Our target is a DUF3052 domain-containing protein from the Terrabacteria group: MAETAKPLLDKLGVKPGAKVAVVGLADPSFMKLLRERTSDIASGKPRAPCDIVFMGADNARDLERLKQLKTWIEPNGAIWVVRLKGGRGTLRDTDLIDAGLKAGLVDNKIASFSDTHGAMRFVFRLRDRPQ

Our starting design is a minibinder of 67 residues: QPEKEYVEFDEDLYGDYSDYGFLVDNKNGEIIMAFSKKQFKSIEEAKEWVRKNKGLTDFSVYKRYLK

Computed backbone of the complex, before any changes:
Amino acid sequence: MAETAKPLLDKLGVKPGAKVAVVGLADPSFMKLLRERTSDIASGKPRAPCDIVFMGADNARDLERLKQLKTWIEPNGAIWVVRLKGGRGTLRDTDLIDAGLKAGLVDNKIASFSDTHGAMRFVFRLRDRPQ
Amino acid sequence: QPEKEYVEFDEDLYGDYSDYGFLVDNKNGEIIMAFSKKQFKSIEEAKEWVRKNKGLTDFSVYKRYLK
């Protein structure tokens, strides 16, 4: 009851025991938090569809991974793209939104990932979800 | 104290964005808000709201179209 801020993994929708993949993101503090909540973490292509994929992105070329990564998630799953906050890097929120649409996904949440990085969540549109 | 930890979007809004847009802070490239015709009568009304309530003047409108 003493905490006034929502824990990061709760903001990101990571439930205990979630199946997670992490690619292109080297953040030891985040990985520590993640391992405390789930042991089902892949550092590459998972053997079964994930609930959430975390993808680090530094430039527009990295965003092209979204087309591949959407095949790694459950139909109701998500991809969080983690990028340097405004002014520190080259990617704007609109770059991420456009890349999501090109990949057949839609953004539906934005969160502060850390002091230096923001995150944007991408999902299948309801009409586009595979069965 | 309120910290801006994330921007919440209405899921119905995402499914029908033909008439909706985002206001983006030009300084840092970050979304200030999403808006719809239900909230504001026009883009100019939304811009005035941001100027008055957030004190921001260096921002742009981004329109996203979902088919």

The site has a helical side, where the target presents Asp93, Thr94, Ile97, Asp98 and Leu101, and a strand that includes Asp107, Asn108, Lys109 and Ile110. Target loops carrying Gly86, Arg92 and Arg125 lie around them. Every structure and binding outcome we discuss is computed, and none is measured. Each mutant is made from the best design so far, which we call the working design, and compared with it.

## Val24 to Lys

We begin in the binder's second strand, where Val24 only grazes the target's Arg92 and Thr94. Replacing it with Lys is predicted to be strongly deleterious, and no reliable binding pose emerges. A long, positive side chain may fit badly beside Arg92, or the strand may miss the β-branched valine.

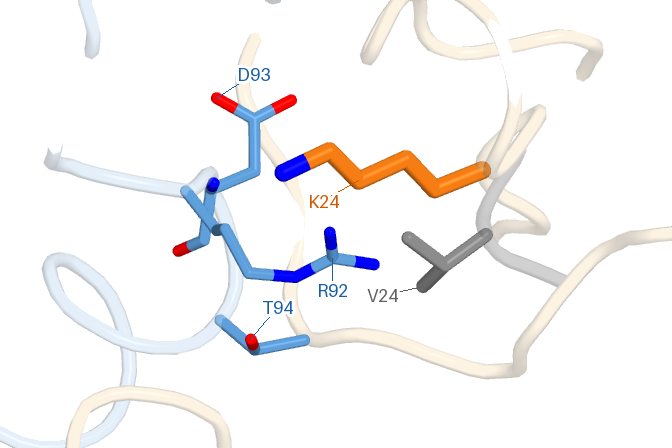
Val24 to Lys, laid onto the earlier pose, with the old side chain gray, the new one orange, and target Arg92, Asp93 and Thr94 blue. Dashes in these pictures mark polar contacts in a single prediction; some don't hold up in repeat predictions, and the text doesn't count them.

## Tyr65 to Pro

Near the binder's C terminus, the loop residue Tyr65 brushes the target's Leu101. Proline here is predicted to be neutral, so we keep the tyrosine. Pro65 lightly touches target Asp98 and Leu101, while binder Leu66 loses its packing on Leu101. In this pose the aromatic ring appears to contribute little.

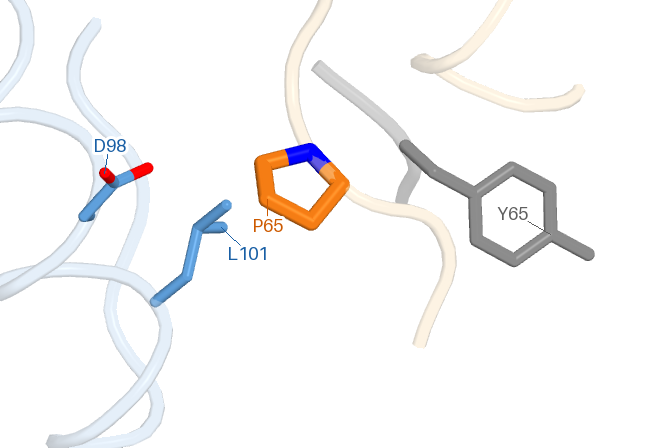
Tyr65 to Pro, with target Asp98 and Leu101.

## Arg64 to Ile

Next door, binder Arg64 lies against the target's Ile97 and Leu101 and forms a salt bridge with its Asp107. With Ile in its place, the mutant is a poorer predicted binder and cannot be placed with confidence. Isoleucine offers hydrocarbon for packing but no charge, so the missing salt bridge is a likely cause.

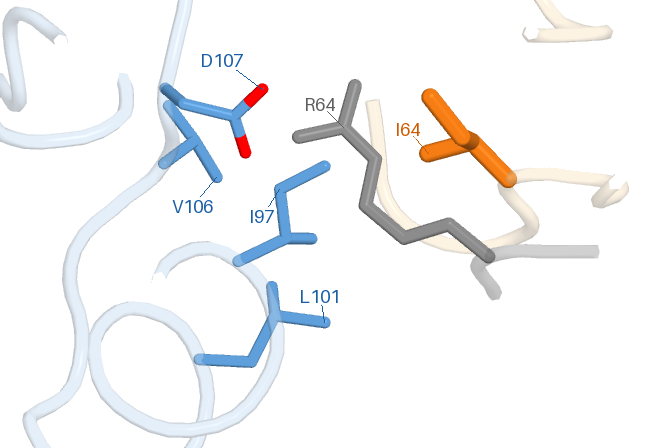
Arg64 to Ile, with target Ile97, Leu101, Val106 and Asp107.

## Gly29 to Glu

Gly29 sits in a binder loop and hydrogen-bonds, backbone to backbone, with the target's Asp93. The Glu mutant is a much poorer predicted binder, with no dependable pose. Why would a side chain matter to a backbone bond? Glycine allows tight approaches and backbone angles that other residues resist, and this loop may need that freedom.

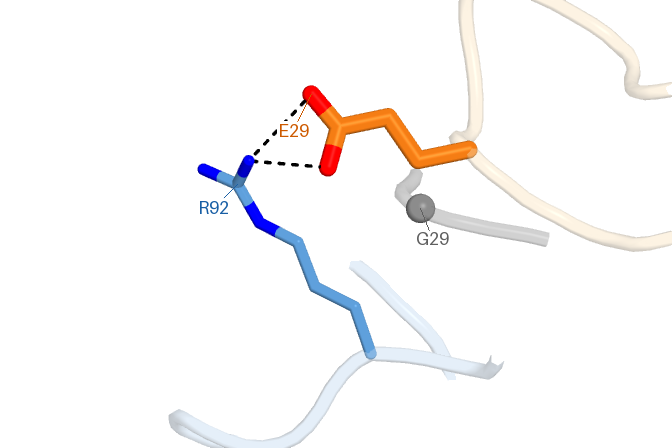
Gly29 to Glu, beside target Arg92.

## Val24 to Leu

We return to Val24, at the fringe of target Arg92 and Thr94, and try Leu. This is predicted to be deleterious, though less so than Lys, and the pose is again uncertain. Charge alone therefore cannot explain both results. The position probably prefers a compact, β-branched residue, perhaps for the binder's own fold.

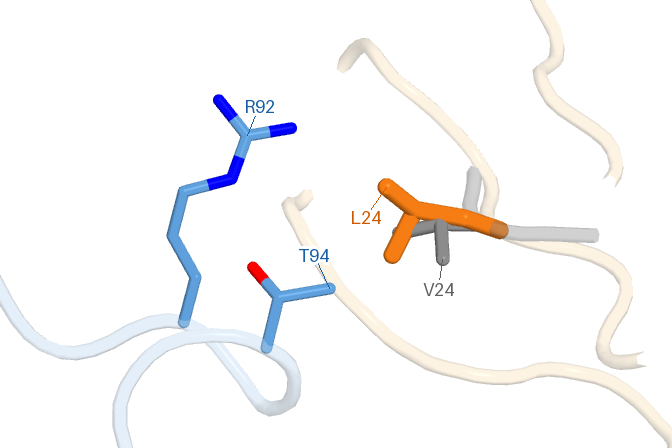
Val24 to Leu, near target Arg92 and Thr94.

## Gly15 to Glu

Gly15, in the loop after the binder's first strand, has no consistent contact with the target. Replacing it with Glu gives a much better predicted binder, which becomes the working design.

Glu15 packs against the target's Lys109 and forms a salt bridge with it, and the pose shifts. Binder Asp12 now pairs with target Lys11 and makes a backbone hydrogen bond with target Ser112. On the helical side, binder Phe22 leaves Ile97, and binder Arg64 and Leu66 leave Leu101. The new charge pair plausibly draws the loop toward the target's strand, outweighing the lost packing.

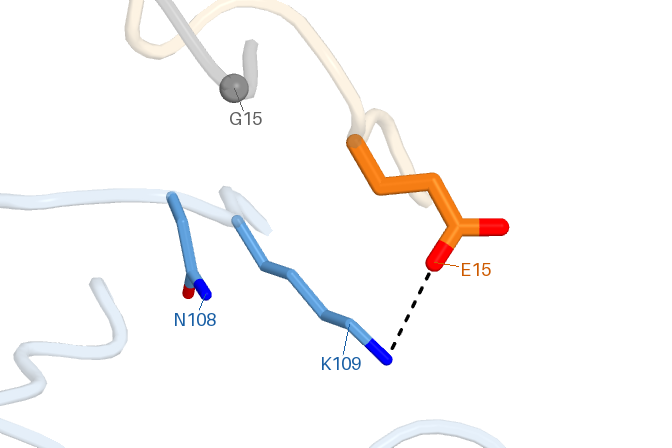
Gly15 to Glu, with the old binder laid onto the new pose beside target Asn108 and Lys109.

## Leu13 to Phe

In the shifted pose, the binder's loop residue Leu13 rests on target Lys11 and Ala111. Phe at this position is predicted to be deleterious. The ring keeps both partners and reaches target Lys109, but binder Asp12 stops packing on Lys11, and binder Lys27 loses its backbone hydrogen bond to target Arg92. The extra bulk may disturb how the binder sits.

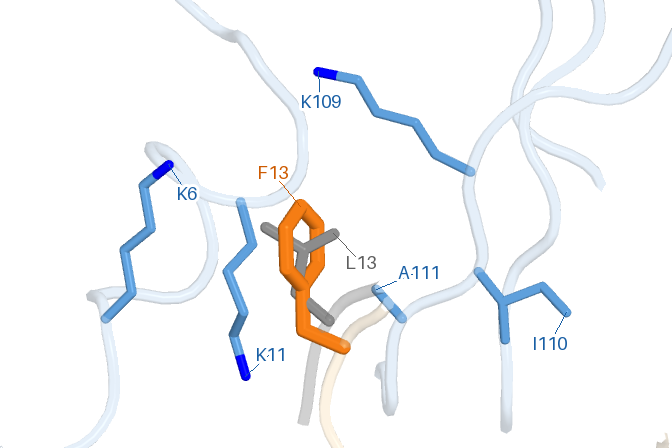
Leu13 to Phe, with target Lys11, Lys109 and Ala111.

## Leu13 to Gln

Now we exchange the same leucine, with its contacts to target Lys11 and Ala111, for polar Gln. The result is a much poorer predicted binder. Gln13 only skims those residues and Ser112. Binder residues 14 to 16 gain contacts, but Asp12 loses its hold on target Lys11 and Ser112. Taken with Phe, this suggests that a medium-sized hydrophobic side chain positions the loop best.

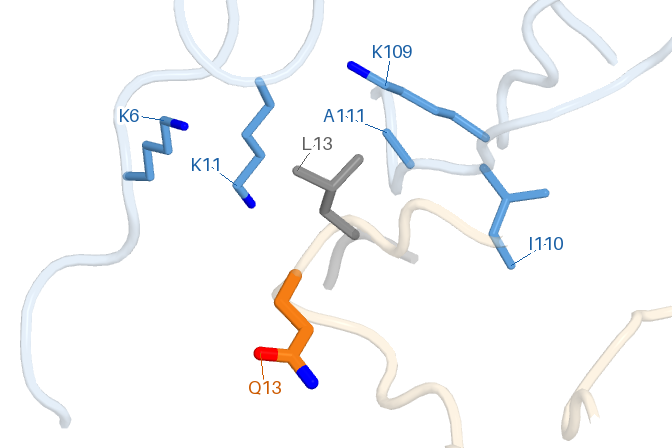
Leu13 to Gln, with target Lys6, Lys11 and Lys109 to Ala111.

## Tyr17 to Leu

Further along the loop, binder Tyr17 lies across the target strand from Asp107 to Ile110 and hydrogen-bonds to Asp107. Leu is predicted to be strongly deleterious here. It still packs on Ile110 and makes a backbone bond with target Asn108, but binder Asp12 and Tyr14 lose their backbone bonds to the strand. Leucine probably cannot replace the broad ring and its hydroxyl.

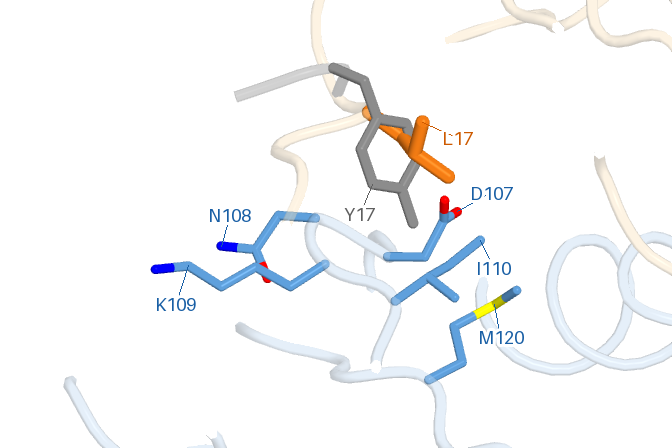
Tyr17 to Leu, with target Asp107 to Ile110 and Met120.

## Tyr17 to Glu

What if Glu takes over from that tyrosine, along target Asp107 to Ile110? We get a much poorer predicted binder. Glu17 finds no lasting contact, and binder Asp12 loses its packing on target Lys11 and its bond to Ser112. Losing the ring is the likely problem, perhaps compounded by repulsion from Asp107.

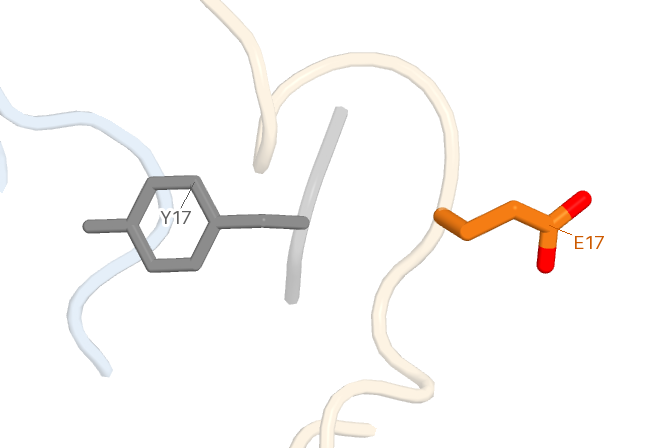
Tyr17 to Glu, with the old binder laid onto the new pose.

## Arg64 to His

In the working design, binder Arg64 still holds its salt bridge to target Asp107. Changing it to His is predicted to be strongly deleterious and leaves no trustworthy pose. Histidine is shorter and mostly uncharged at neutral pH. Like the Ile mutant, it points to a need for positive charge at the end of a long side chain.

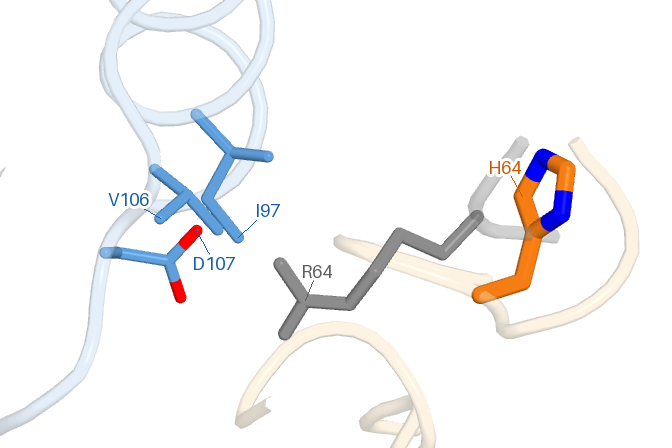
Arg64 to His, laid onto the earlier pose, with target Ile97, Val106 and Asp107.

## Asn28 to Asp

The binder's loop residue Asn28 nestles against target Gly86 and Gly87. Asp, nearly identical in shape, makes a poorer predicted binder. It touches the same glycines, while binder Ile31 slips off target Ile110. The local contacts do not explain the result, although a charge may be unwelcome so near the target's backbone.

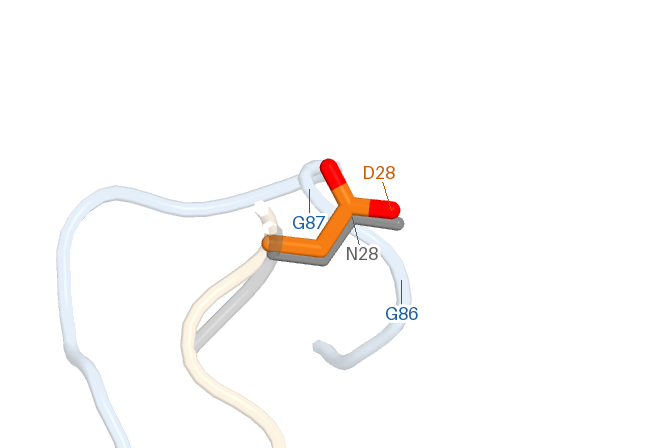
Asn28 to Asp, beside target Gly86 and Gly87.

## Tyr65 to Pro, with Glu15

We try Tyr65 to Pro again, now in a design where the tyrosine has no persistent target contact. This time the replacement is predicted to be beneficial, and it joins Glu15 in the working design.

Pro65 packs against target Leu101, and the distant loop adjusts too. Binder Glu11 takes over the backbone pairing with target Ser112 from Asp12, which now bonds to Ser112 through its side chain. Binder Tyr14 loses its backbone bond to target Ile110, and Glu15 its packing on target Lys109. Proline may stiffen the tail in a shape that suits the shifted pose, which would explain why it is neutral in the starting design.

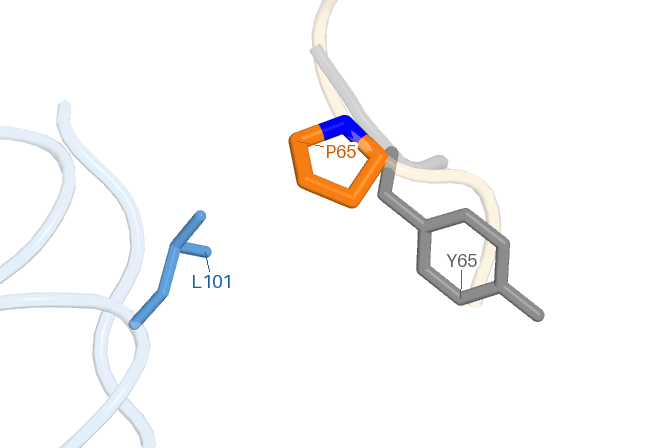
Tyr65 to Pro, beside target Leu101.

## Tyr62 to Ile

Tyr62, in the binder's fourth strand, covers Thr94, Ile97 and Asp98 on the target helix and hydrogen-bonds to Asp98. The Ile mutant is a much poorer predicted binder, without a convincing pose. This partly polar patch seems to call for both a flat surface and a hydrogen-bond donor, and isoleucine supplies neither.

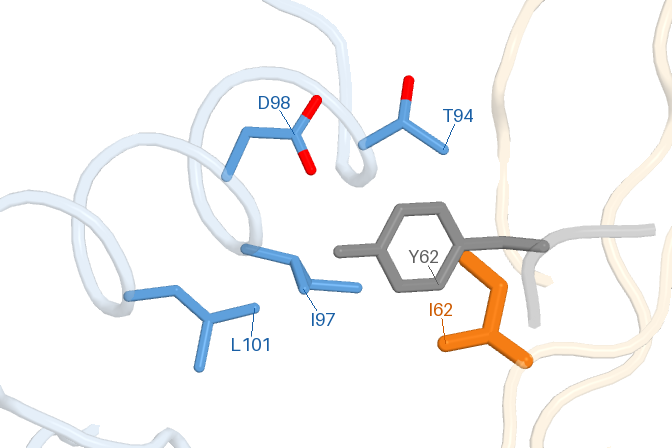
Tyr62 to Ile, with target Thr94, Ile97, Asp98 and Leu101.

## Leu23 to Val

Back in the second strand, binder Leu23 makes only glancing contact with target Ile97 and Asp107. Shortening it to Val is predicted to be strongly deleterious. Val23 just reaches target Thr94. Binder Arg64 and Leu66 gain hydrogen bonds, but Glu11 and Asp12 lose theirs to target Ser112. Such distant effects suggest that leucine helps set the binder's shape or tilt.

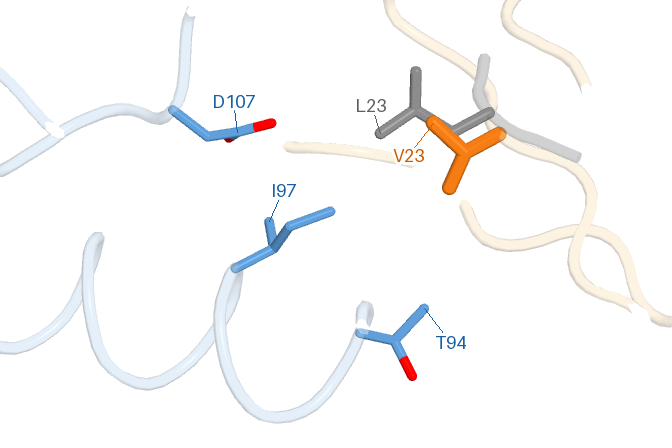
Leu23 to Val, with target Thr94, Ile97 and Asp107.

## Ile31 to Tyr

Binder Ile31, a loop residue, packs against target Asp93 and Ile110, and its backbone hydrogen-bonds to Asp93. Putting Tyr here yields a much poorer predicted binder whose placement is unresolved. The position spans the target's helix and strand, and there is probably too little room for a large ring.

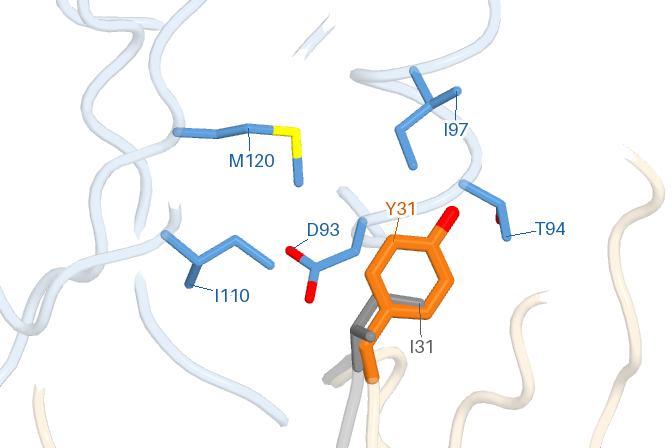
Ile31 to Tyr, with target Asp93, Thr94, Ile97, Ile110 and Met120.

## Tyr17 to Lys

Binder Tyr17 now adds a backbone bond with target Asn108 to its contacts along the strand. Lys is predicted to be strongly deleterious. It makes no stable contact, and although binder Tyr14 settles onto target Lys109 and Ile110, binder Phe9 and Glu11 lose their strand contacts. With hydrophobic, acidic and basic replacements all faring badly, the phenol group itself seems to matter.

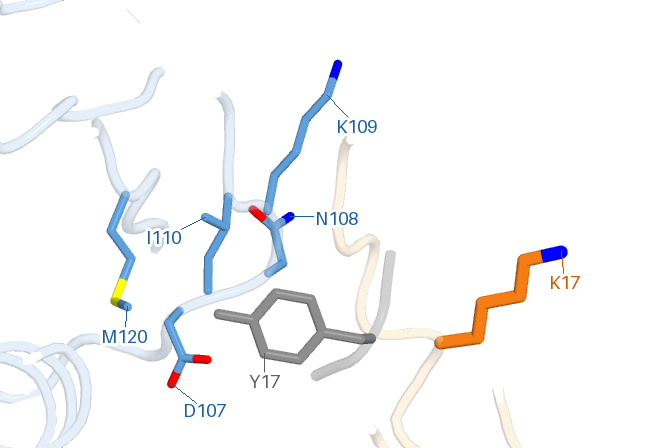
Tyr17 to Lys, with target Asp107 to Ile110 and Met120.

## Ser18 to Gly

The next binder residue, Ser18, sits against target Val106 and Asn108. Trimming it to Gly produces a much poorer predicted binder. Gly18 keeps no regular contact, and the binder adopts a different pose. Lost packing and added flexibility may together unsettle the loop.

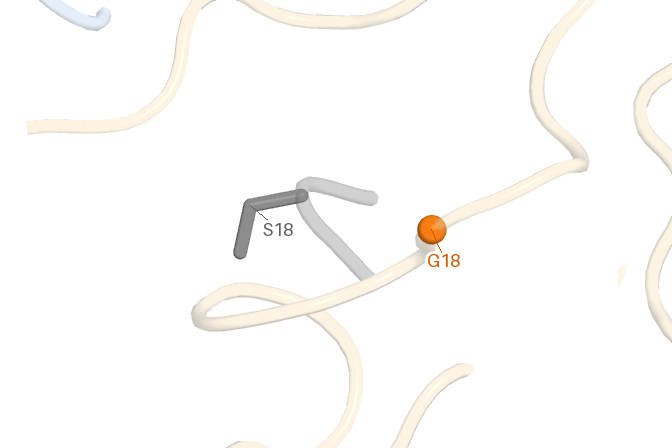
Ser18 to Gly, with the old binder laid onto the new pose.

## Tyr14 to His

In the same loop, binder Tyr14 leans on target Lys6 and Lys11, while its backbone hydrogen-bonds to target Lys109. His is predicted to be neutral, and the working design keeps Tyr. His14 retains the Lys11 contact and the backbone bond, though binder Asp12 and Lys67 lose some contacts. A smaller ring apparently does enough here.

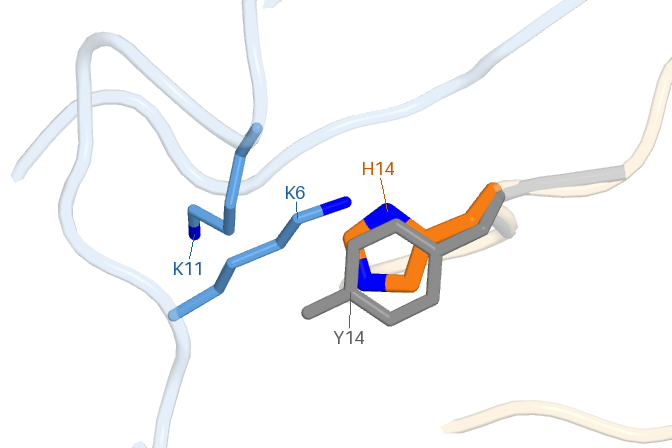
Tyr14 to His, with target Lys6 and Lys11.

## What this target wants

The best design overall carries Gly15 to Glu and Tyr65 to Pro, and is a much better predicted binder than the start, with a confidently modelled interface: QPEKEYVEFDEDLYEDYSDYGFLVDNKNGEIIMAFSKKQFKSIEEAKEWVRKNKGLTDFSVYKRPLK

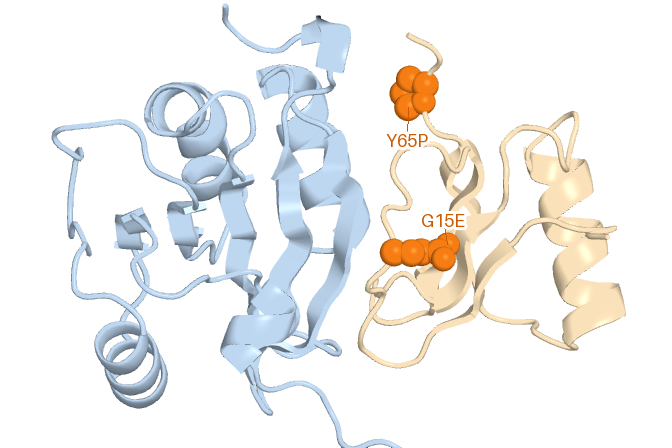
The whole final complex, with the target pale blue, the binder pale orange, and the side chains of Glu15 and Pro65 as orange spheres.

The predictions favor a binder that lays a loop along the target strand from Val106 to Ser112. That loop does best with tyrosine at 17, a medium-sized hydrophobic residue at 13 and serine rather than glycine at 18, while position 14 accepts Tyr or His. Glu is favored over Gly at 15, although its salt bridge is absent from the final interface, so it may act partly through loop shape.

Around the target's helix, the predictions favor binder Gly29 and Ile31 against Asp93, a tyrosine at 62 bonding to Asp98 and, once Glu15 is present, proline at 65 against Leu101. Position 64 calls for a long, positive side chain to meet target Asp107.

They argue against adding bulk at binder positions 13, 24, 29 or 31, placing an acid at 28, or removing the rings at 17 and 62. They also favor leaving Leu23 and Val24 alone, however lightly these touch the target.